A binder for this site on the nucleoside triphosphate pyrophosphohydrolase from Listeria must cover a chemically mixed surface. Loops, strands and a helix present nonpolar side chains alongside charged groups and backbone atoms. Shielding the former from water is generally favorable, while burying the latter costs energy unless they find new partners.

The target sequence is: MDYIKWIRSKVGHDKIILNYAAGIIRNDQGQILMQQRGDSHLWGIIGGAMELSENPEDTLRREILEETGLRNIIIEKFQGVYITPELRYPNGDLAQCIDLVYQVYTTEQVDLNFKNEETLALKWIDEPNIPPLFNQNQMVILTDYFQHKKRKS

The starting design, a minibinder of 65 residues, is: MTEEERRRERRNELNREFQDELERIMAAMERYKAEGGDDPAEMERFYAAMERAALEFNALMLEVN

Structure prediction before any mutation:
């Protein structure tokens, strides 16, 4: 069952907390996979809302499979928790969003031509070429990721 | 208030302003469509405005960090 649809049928537009899992998916070249969103044409990392009875890694694997077709992934590290204190939807719904962010590795090829109503494009992104992002958390997530990699050198 | 707390507050304020601007652009785009608008050039202008707002927001966020 679609948890968000279900909970909205019970609480209407009231402000609630929603949990998401998302992945910074890297390849062997150190690029990350990003999704161009259908609503705004702006970019973000792969992820989605948790369903009831899922662990965050279950959500992550399901969303990655659904949005990219990738099955063989390695969840390398939990990066952290990123909060959107308030998200307002056009229909009046209110939420606080909690994003659980993981670092993910894949050697599989991604069909970069994958599209649907929610996804216009998939692209491998290098640090200097960060595309226009859809919110604050995307920028903070990417900054944390790339700063941590620099410390290793 | 710590420096990290000040930085967080500045980021939240910038994000609120960005989201408000995106909402205004998206509302105008939806009104245009609801009135029967379907000109691809007009749709592109809406998306370009959102892209410009996002690029400005990206730049401001980097300055806060």
């Amino acid at each position: 069952m679609d948890y968000i649809k279900w909970i909205r049928s019970k609480v209407g537009h009231d402000k609630i907390i929603l949990n998401y899992a998302a992945g910074i998916i890297r390849n062997d070249q150190g690029q990350i996979l990003m999704q161009q969103r259908g609503d705004s044409h702006l970019w973000g990392i792969i992820g989605g809302a948790m369903e009831l009875s899922e662990n965050p890694e279950d959500t992550l694997r399901r969303e990655i499979l659904e949005e990219t077709g990738l099955r063989n992934i390695i969840i390398e590290k939990f990066q952290g928790v990123y909060i959107t204190p308030e998200l307002r939807y056009p229909n009046g719904d209110l939420a606080q969003c909690i994003d659980l962010v993981y670092q993910v590795y894949t050697t599989e090829q991604v069909d970069l031509n994958f599209k649907n109503e929610e996804t216009l494009a998939l692209k491998w992104i290098d640090e200097p070429n960060i595309p226009p992002l859809f919110n604050q958390n995307q920028m903070v997530i990417l900054t944390d990721y790339f700063q941590h990699k620099k410390r290793k050198s | 208030m710590t420096e990290e707390e000040r930085r967080r507050e500045r980021r939240n304020e910038l994000n609120r302003e960005f989201q408000d601007e995106l909402e205004r652009i998206m509302a105008a785009m939806e009104r245009y469509k609801a009135e029967g608008g379907d000109d691809p050039a007009e749709m592109e202008r809406f998306y370009a405005a959102m892209e410009r707002a996002a690029l400005e927001f990206n730049a401001l966020m980097l300055e806060v960090n």

All structures and outcomes here are computed rather than measured, with each effect judged by comparing predicted interfaces. Every round mutates the best design so far, called the reference. The starting design, our first reference, cannot be placed reliably on the target.

Round 1 makes N65->Y, and predicted affinity rises. The binder now takes a defined position, with this C-terminal loop residue lying against T143 and Q147 of a target helix and hydrogen bonding to its D144. Tyrosine plausibly suits the spot because its ring covers surface while its hydroxyl reaches the carboxylate. Y65 is carried forward.

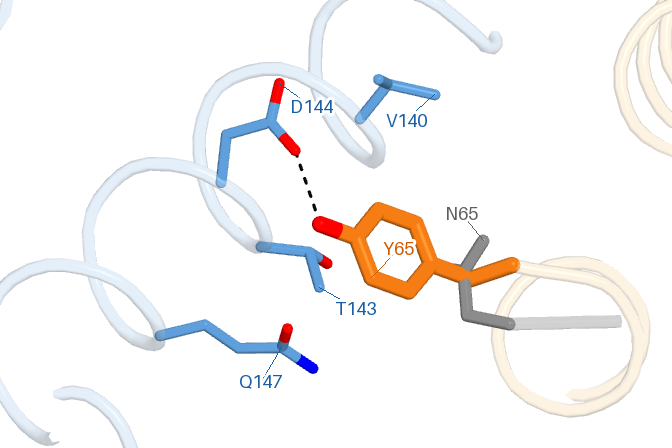
N65->Y beside target V140, T143, D144 and Q147, with the old side chain gray, the new one orange and target residues blue. Throughout, dashed lines are the polar contacts of just the one model drawn; the description keeps to bonds found in a majority of the models.

Round 2 tries N15->T in the binder's first helix, which is expected to hurt. The asparagine rests against target Q136 and hydrogen bonds to its backbone; with threonine, the binder's placement becomes uncertain. Threonine has less reach and branches close to the backbone, so it may lose the bond while crowding the same spot.

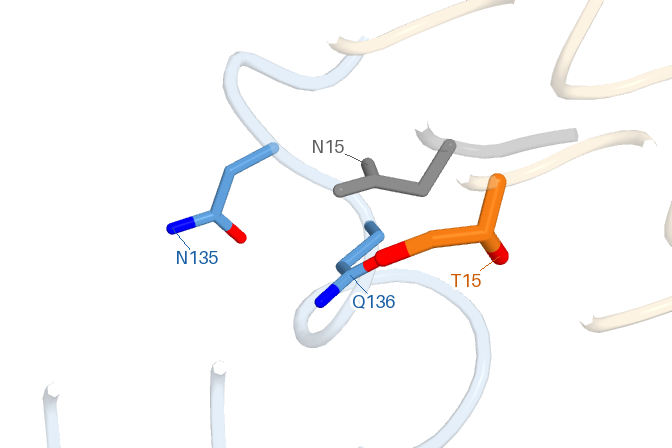
N15->T with target N135 and Q136.

In round 3, E51->R + Y65->R ranks lower than the reference. E51, in the binder's second helix, normally sits against target P132, and Y65 holds its contacts on the target helix. The double mutant has no dependable docking arrangement. Losing the tyrosine is a reasonable suspect, but its effect cannot be separated from the charge reversal at position 51.

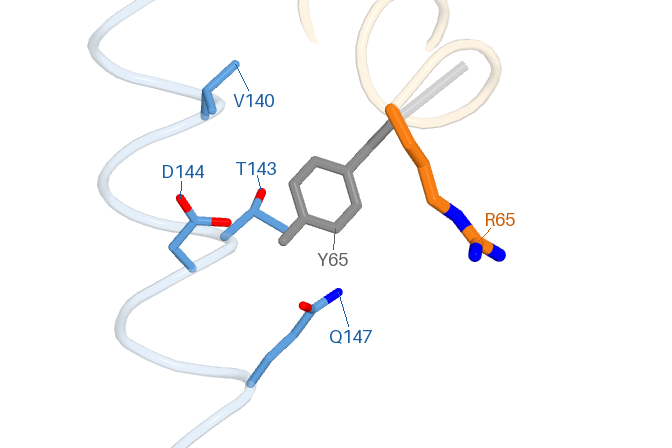
Y65->R with target V140, T143, D144 and Q147.

Round 4 tests Y65->H alone, giving a predicted loss. Histidine still meets target T143, but the contact with Q147 and the hydrogen bond to D144 disappear. An aromatic ring is apparently not enough: the smaller histidine seems unable to span the stretch of helix that tyrosine covers. The reference keeps Y65.

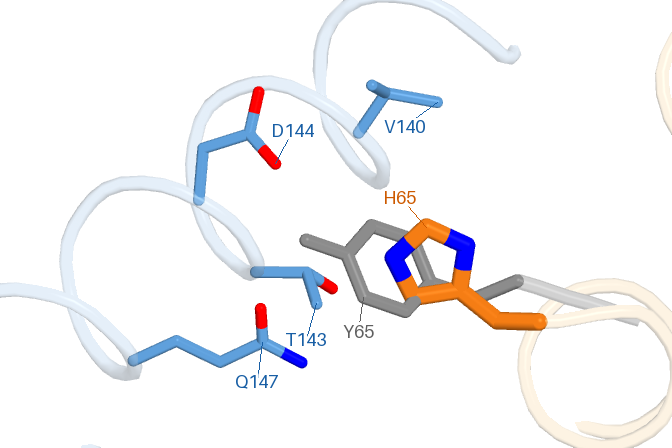
Y65->H with target V140, T143, D144 and Q147.

Round 5 combines R11->P + E51->D, and predicted affinity falls sharply. In the reference, R11 of the first helix only grazes target Q136 and V140, while E51 meets target P132. The variant cannot be positioned with confidence. Proline lacks the backbone NH that a helix uses for hydrogen bonding, and aspartate is shorter than glutamate, so either or both could be responsible.

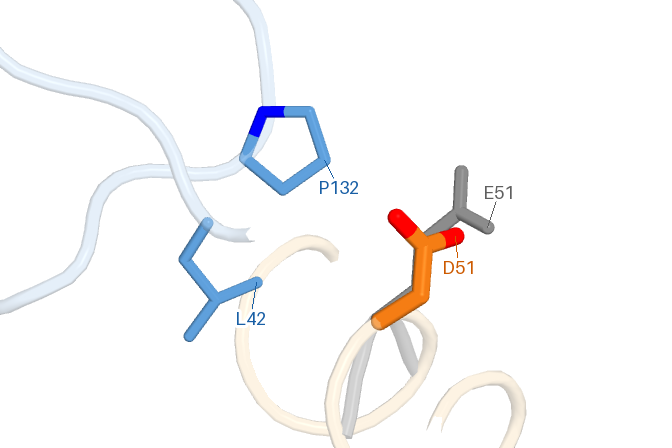
E51->D with target L42 and P132.

Round 6, A54->F, is predicted to destabilize the complex greatly. The alanine's methyl group, on the second helix, nestles against target L42 and P132, whereas the phenylalanine variant finds no reliable fit. Nonpolar neighbors might seem to invite a larger nonpolar residue, but the likely reading is that alanine already fills the available space.

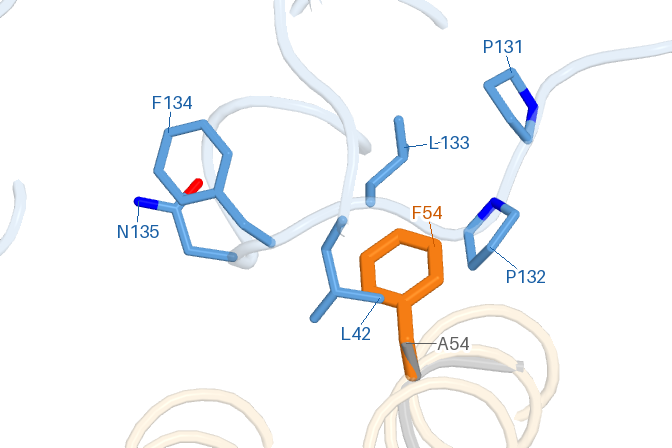
A54->F laid onto the earlier design's pose, with target L42, P131, P132, L133, F134 and N135.

Round 7 introduces N15->G + E56->R, a predicted gain. Glycine gives up the asparagine's hydrogen bond and only brushes target Q136. Position 56, in the second helix, has no persistent target contact before or after.

The surrounding contacts rearrange. Binder R16 gains a backbone hydrogen bond with target Q136, and binder E23 gains a hydrogen bond to the backbone of target R88. Meanwhile, binder N12 loses its bond to Q136, and target F134 loses both its packing with binder F18 and its backbone bond with binder Q19. Removing a side chain may let the first helix settle differently, although neither mutation can be credited alone. Both enter the reference.

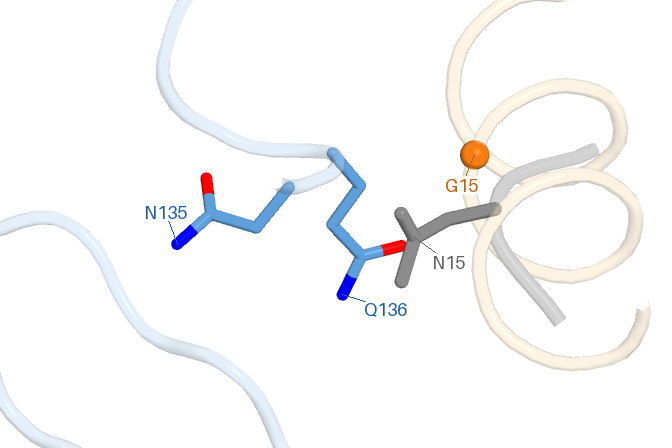
N15->G with target N135 and Q136.

Round 8 makes Y47->M, and the design ranks far lower. The tyrosine, on the second helix, lies against target S40 and H41; after the swap, no well-defined complex is predicted. Methionine is also fairly large and nonpolar, so the result suggests that the flat, rigid ring, or perhaps its hydroxyl, offers something a flexible chain cannot.

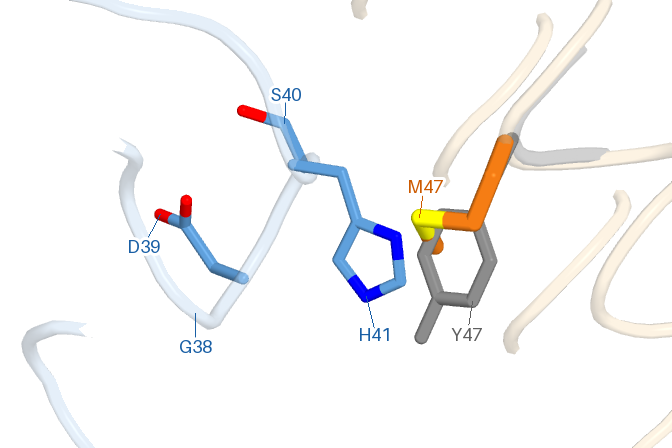
Y47->M laid onto the earlier design's pose, with target G38, D39, S40 and H41.

In round 9, E51->A brings a large predicted loss. The glutamate leans on target P132, and with alanine the whole binder's position becomes doubtful. Unlike the earlier pairs, this mutation isolates position 51. Charged residues have nonpolar parts too, and glutamate's methylene groups may cover the proline ring at a distance that alanine cannot reach.

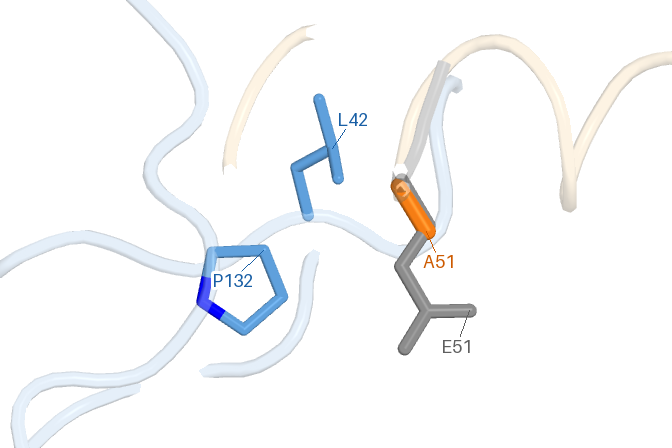
E51->A laid onto the earlier design's pose, with target L42 and P132.

Round 10 tries M50->K, which is expected to help. The methionine, in the second helix, rests against target S40, while lysine makes only light contact with D39, S40 and L42. A positive side chain may suit this polar edge near D39, though no salt bridge is modelled.

Farther away, binder N12 gains contact with target P85 and recovers its hydrogen bond to Q136, and binder F18 returns to target F134. Binder R16 loses its backbone bond with Q136, and binder E23 loses its packing on target R88 and its bond to that residue's backbone. The gain may therefore owe as much to repositioning as to the lysine's own contacts. K50 is carried forward.

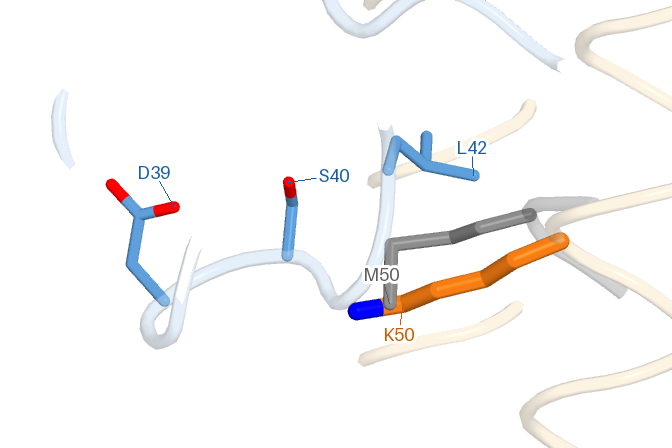
M50->K with target D39, S40 and L42.

Round 11, E9->A, leaves predicted affinity about the same. Neither side chain at this first-helix position makes lasting contact with the target, which is consistent with the charge being dispensable here. The reference retains E9.

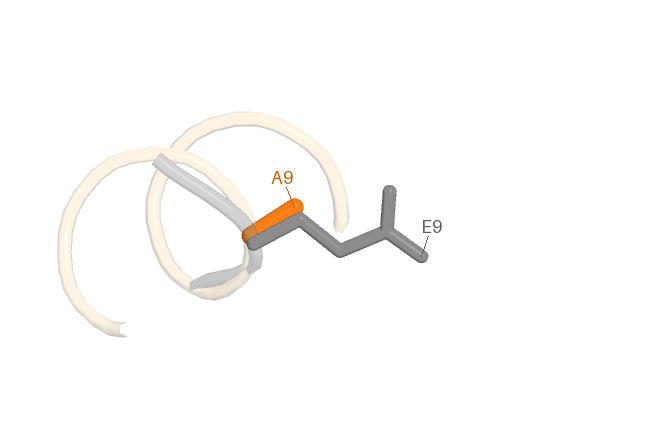
E9->A, with no target residue close enough to be drawn.

Round 12 makes E23->D and ranks roughly level with the reference. Both acids form a salt bridge from the first helix to target R88, and in the variant binder Q19 also gains packing against R88. The long, flexible arginine can probably accommodate the shorter partner. Without a clear gain, E23 stays.

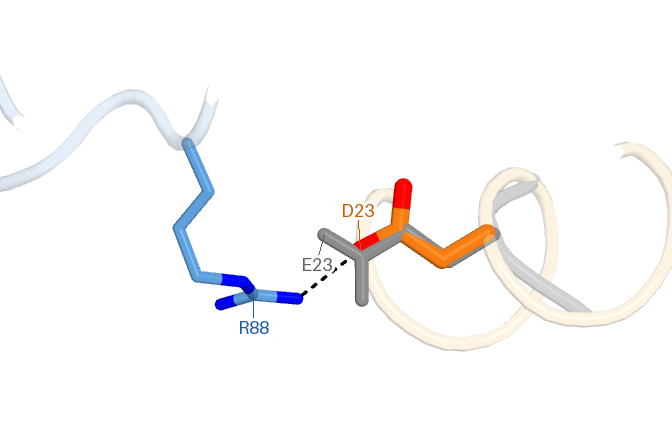
E23->D with target R88.

Round 13 pairs N12->W + L62->E and is expected to hurt considerably. In the first helix, tryptophan keeps the contact with target P85 and adds I83, but loses the asparagine's hydrogen bond to Q136. In the second helix, leucine lightly contacts target M139 and T143, while glutamate skims only M139. The missing bond, the added bulk or a charge near methionine could each contribute, and the pair does not distinguish them.

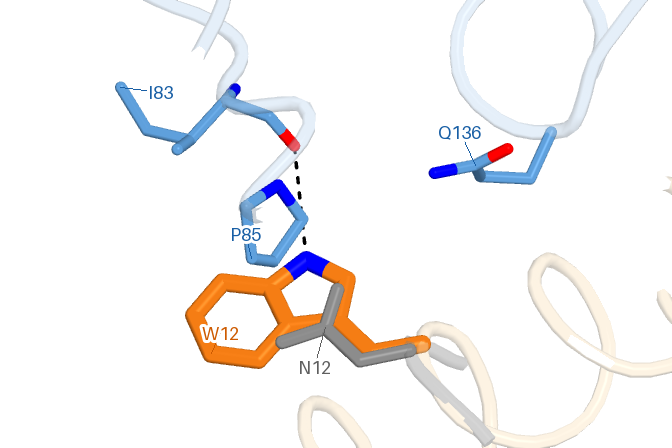
N12->W with target I83, P85 and Q136.

With R11->H + M61->E in round 14, predicted affinity falls. Histidine settles against target Q136, where arginine only grazes Q136 and V140. On the second helix, methionine's contact with target M139 gives way to glutamate against V140, and binder Y65 loses target Q147. Placing a carboxylate on a nonpolar patch is a plausible cost, but the histidine's share is unknown.

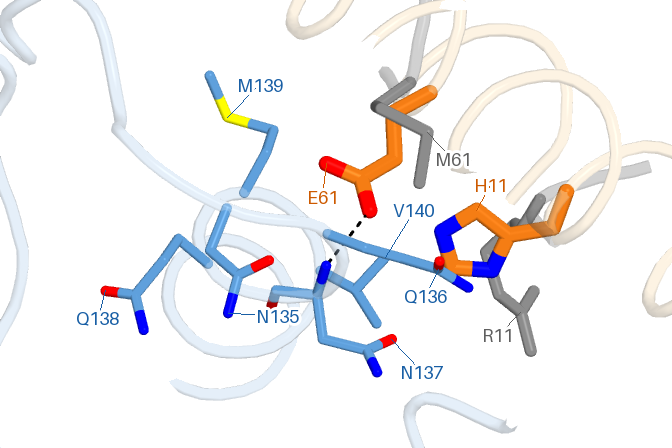
R11->H + M61->E with target residues including Q136, M139 and V140.

Round 15 tests Q19->M, which is predicted to destabilize the complex severely. From the first helix, glutamine hydrogen bonds to the backbone of target E86 and R88 while lying against L87. The methionine variant has no trustworthy placement. Its side chain is similar in size but lacks the amide, so it probably leaves those backbone groups without partners.

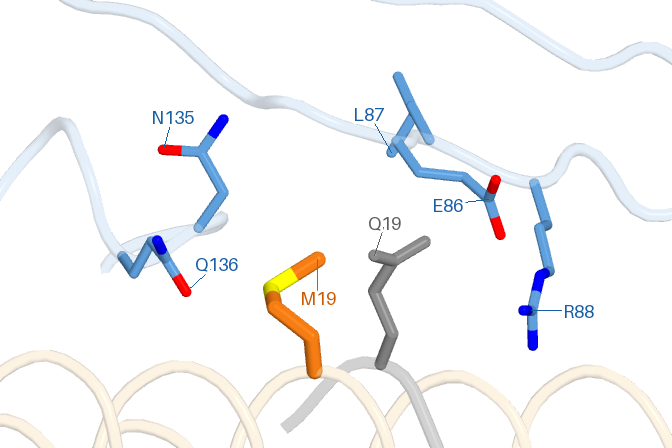
Q19->M with target E86, L87, R88, N135 and Q136.

In round 16, G15->Y ranks far lower. Glycine makes only glancing contact with target Q136, and with tyrosine the docking is unresolved. A faint contact need not mean spare room. Taken with the threonine loss and the gain from the pair containing glycine, this suggests that the helix passes too near the target loop for a bulky or beta-branched residue.

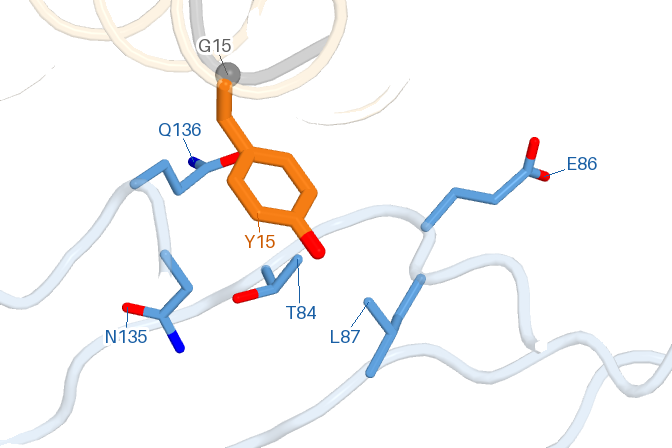
G15->Y laid onto the earlier design's pose, with target T84, E86, L87, N135 and Q136.

The best design overall is the reference from round 10, carrying N15->G + M50->K + E56->R + N65->Y. It ranks far higher than the start, and its interface is predicted with confidence.

Its sequence is: MTEEERRRERRNELGREFQDELERIMAAMERYKAEGGDDPAEMERFYAAKERAALRFNALMLEVY

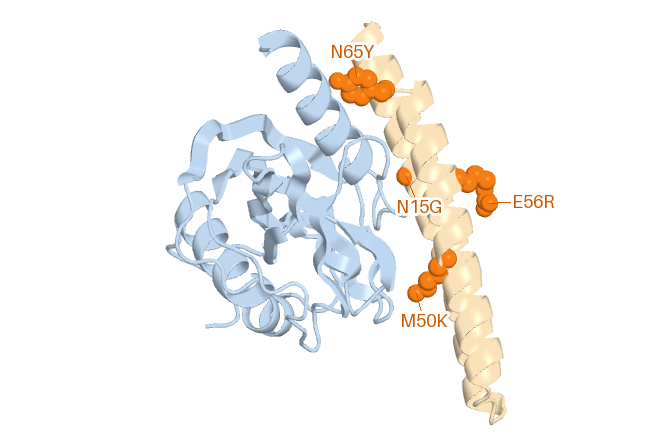
The whole final complex, with the target pale blue, the binder pale orange and side chains that differ from the start as orange spheres.

Along the binder's first helix, the predictions favor amides that meet the target's polar groups: Q19 for the backbone of target E86 and R88, and, less certainly, N12 for target Q136. Binder D20 and E23 form salt bridges with target R88, and either acid serves at position 23. Binder F18 covers target F134 and N135, and binder L22 meets target L42, though D20, F18 and L22 are untested by mutation. Position 15 appears best kept small.

Along the second helix and its tail, the predictions favor tyrosine at 47 against target H41, lysine over methionine at 50, glutamate at 51 against target P132, and a small residue at 54 beside target L42 and P132. Binder L55 and N58, both untested, extend the contact along that target loop, with N58 bonding to the backbone of P131. Binder M61 offers a nonpolar partner to target M139, and tyrosine at 65 spans the target helix while bonding to D144.

The predictions argue most clearly against adding bulk at binder positions 15 or 54, trimming 51 to alanine, and giving up the amide at 19 or the tyrosines at 47 and 65. Proline in the first helix and acids at 61 or 62 also warrant caution, though that evidence comes only from paired mutations.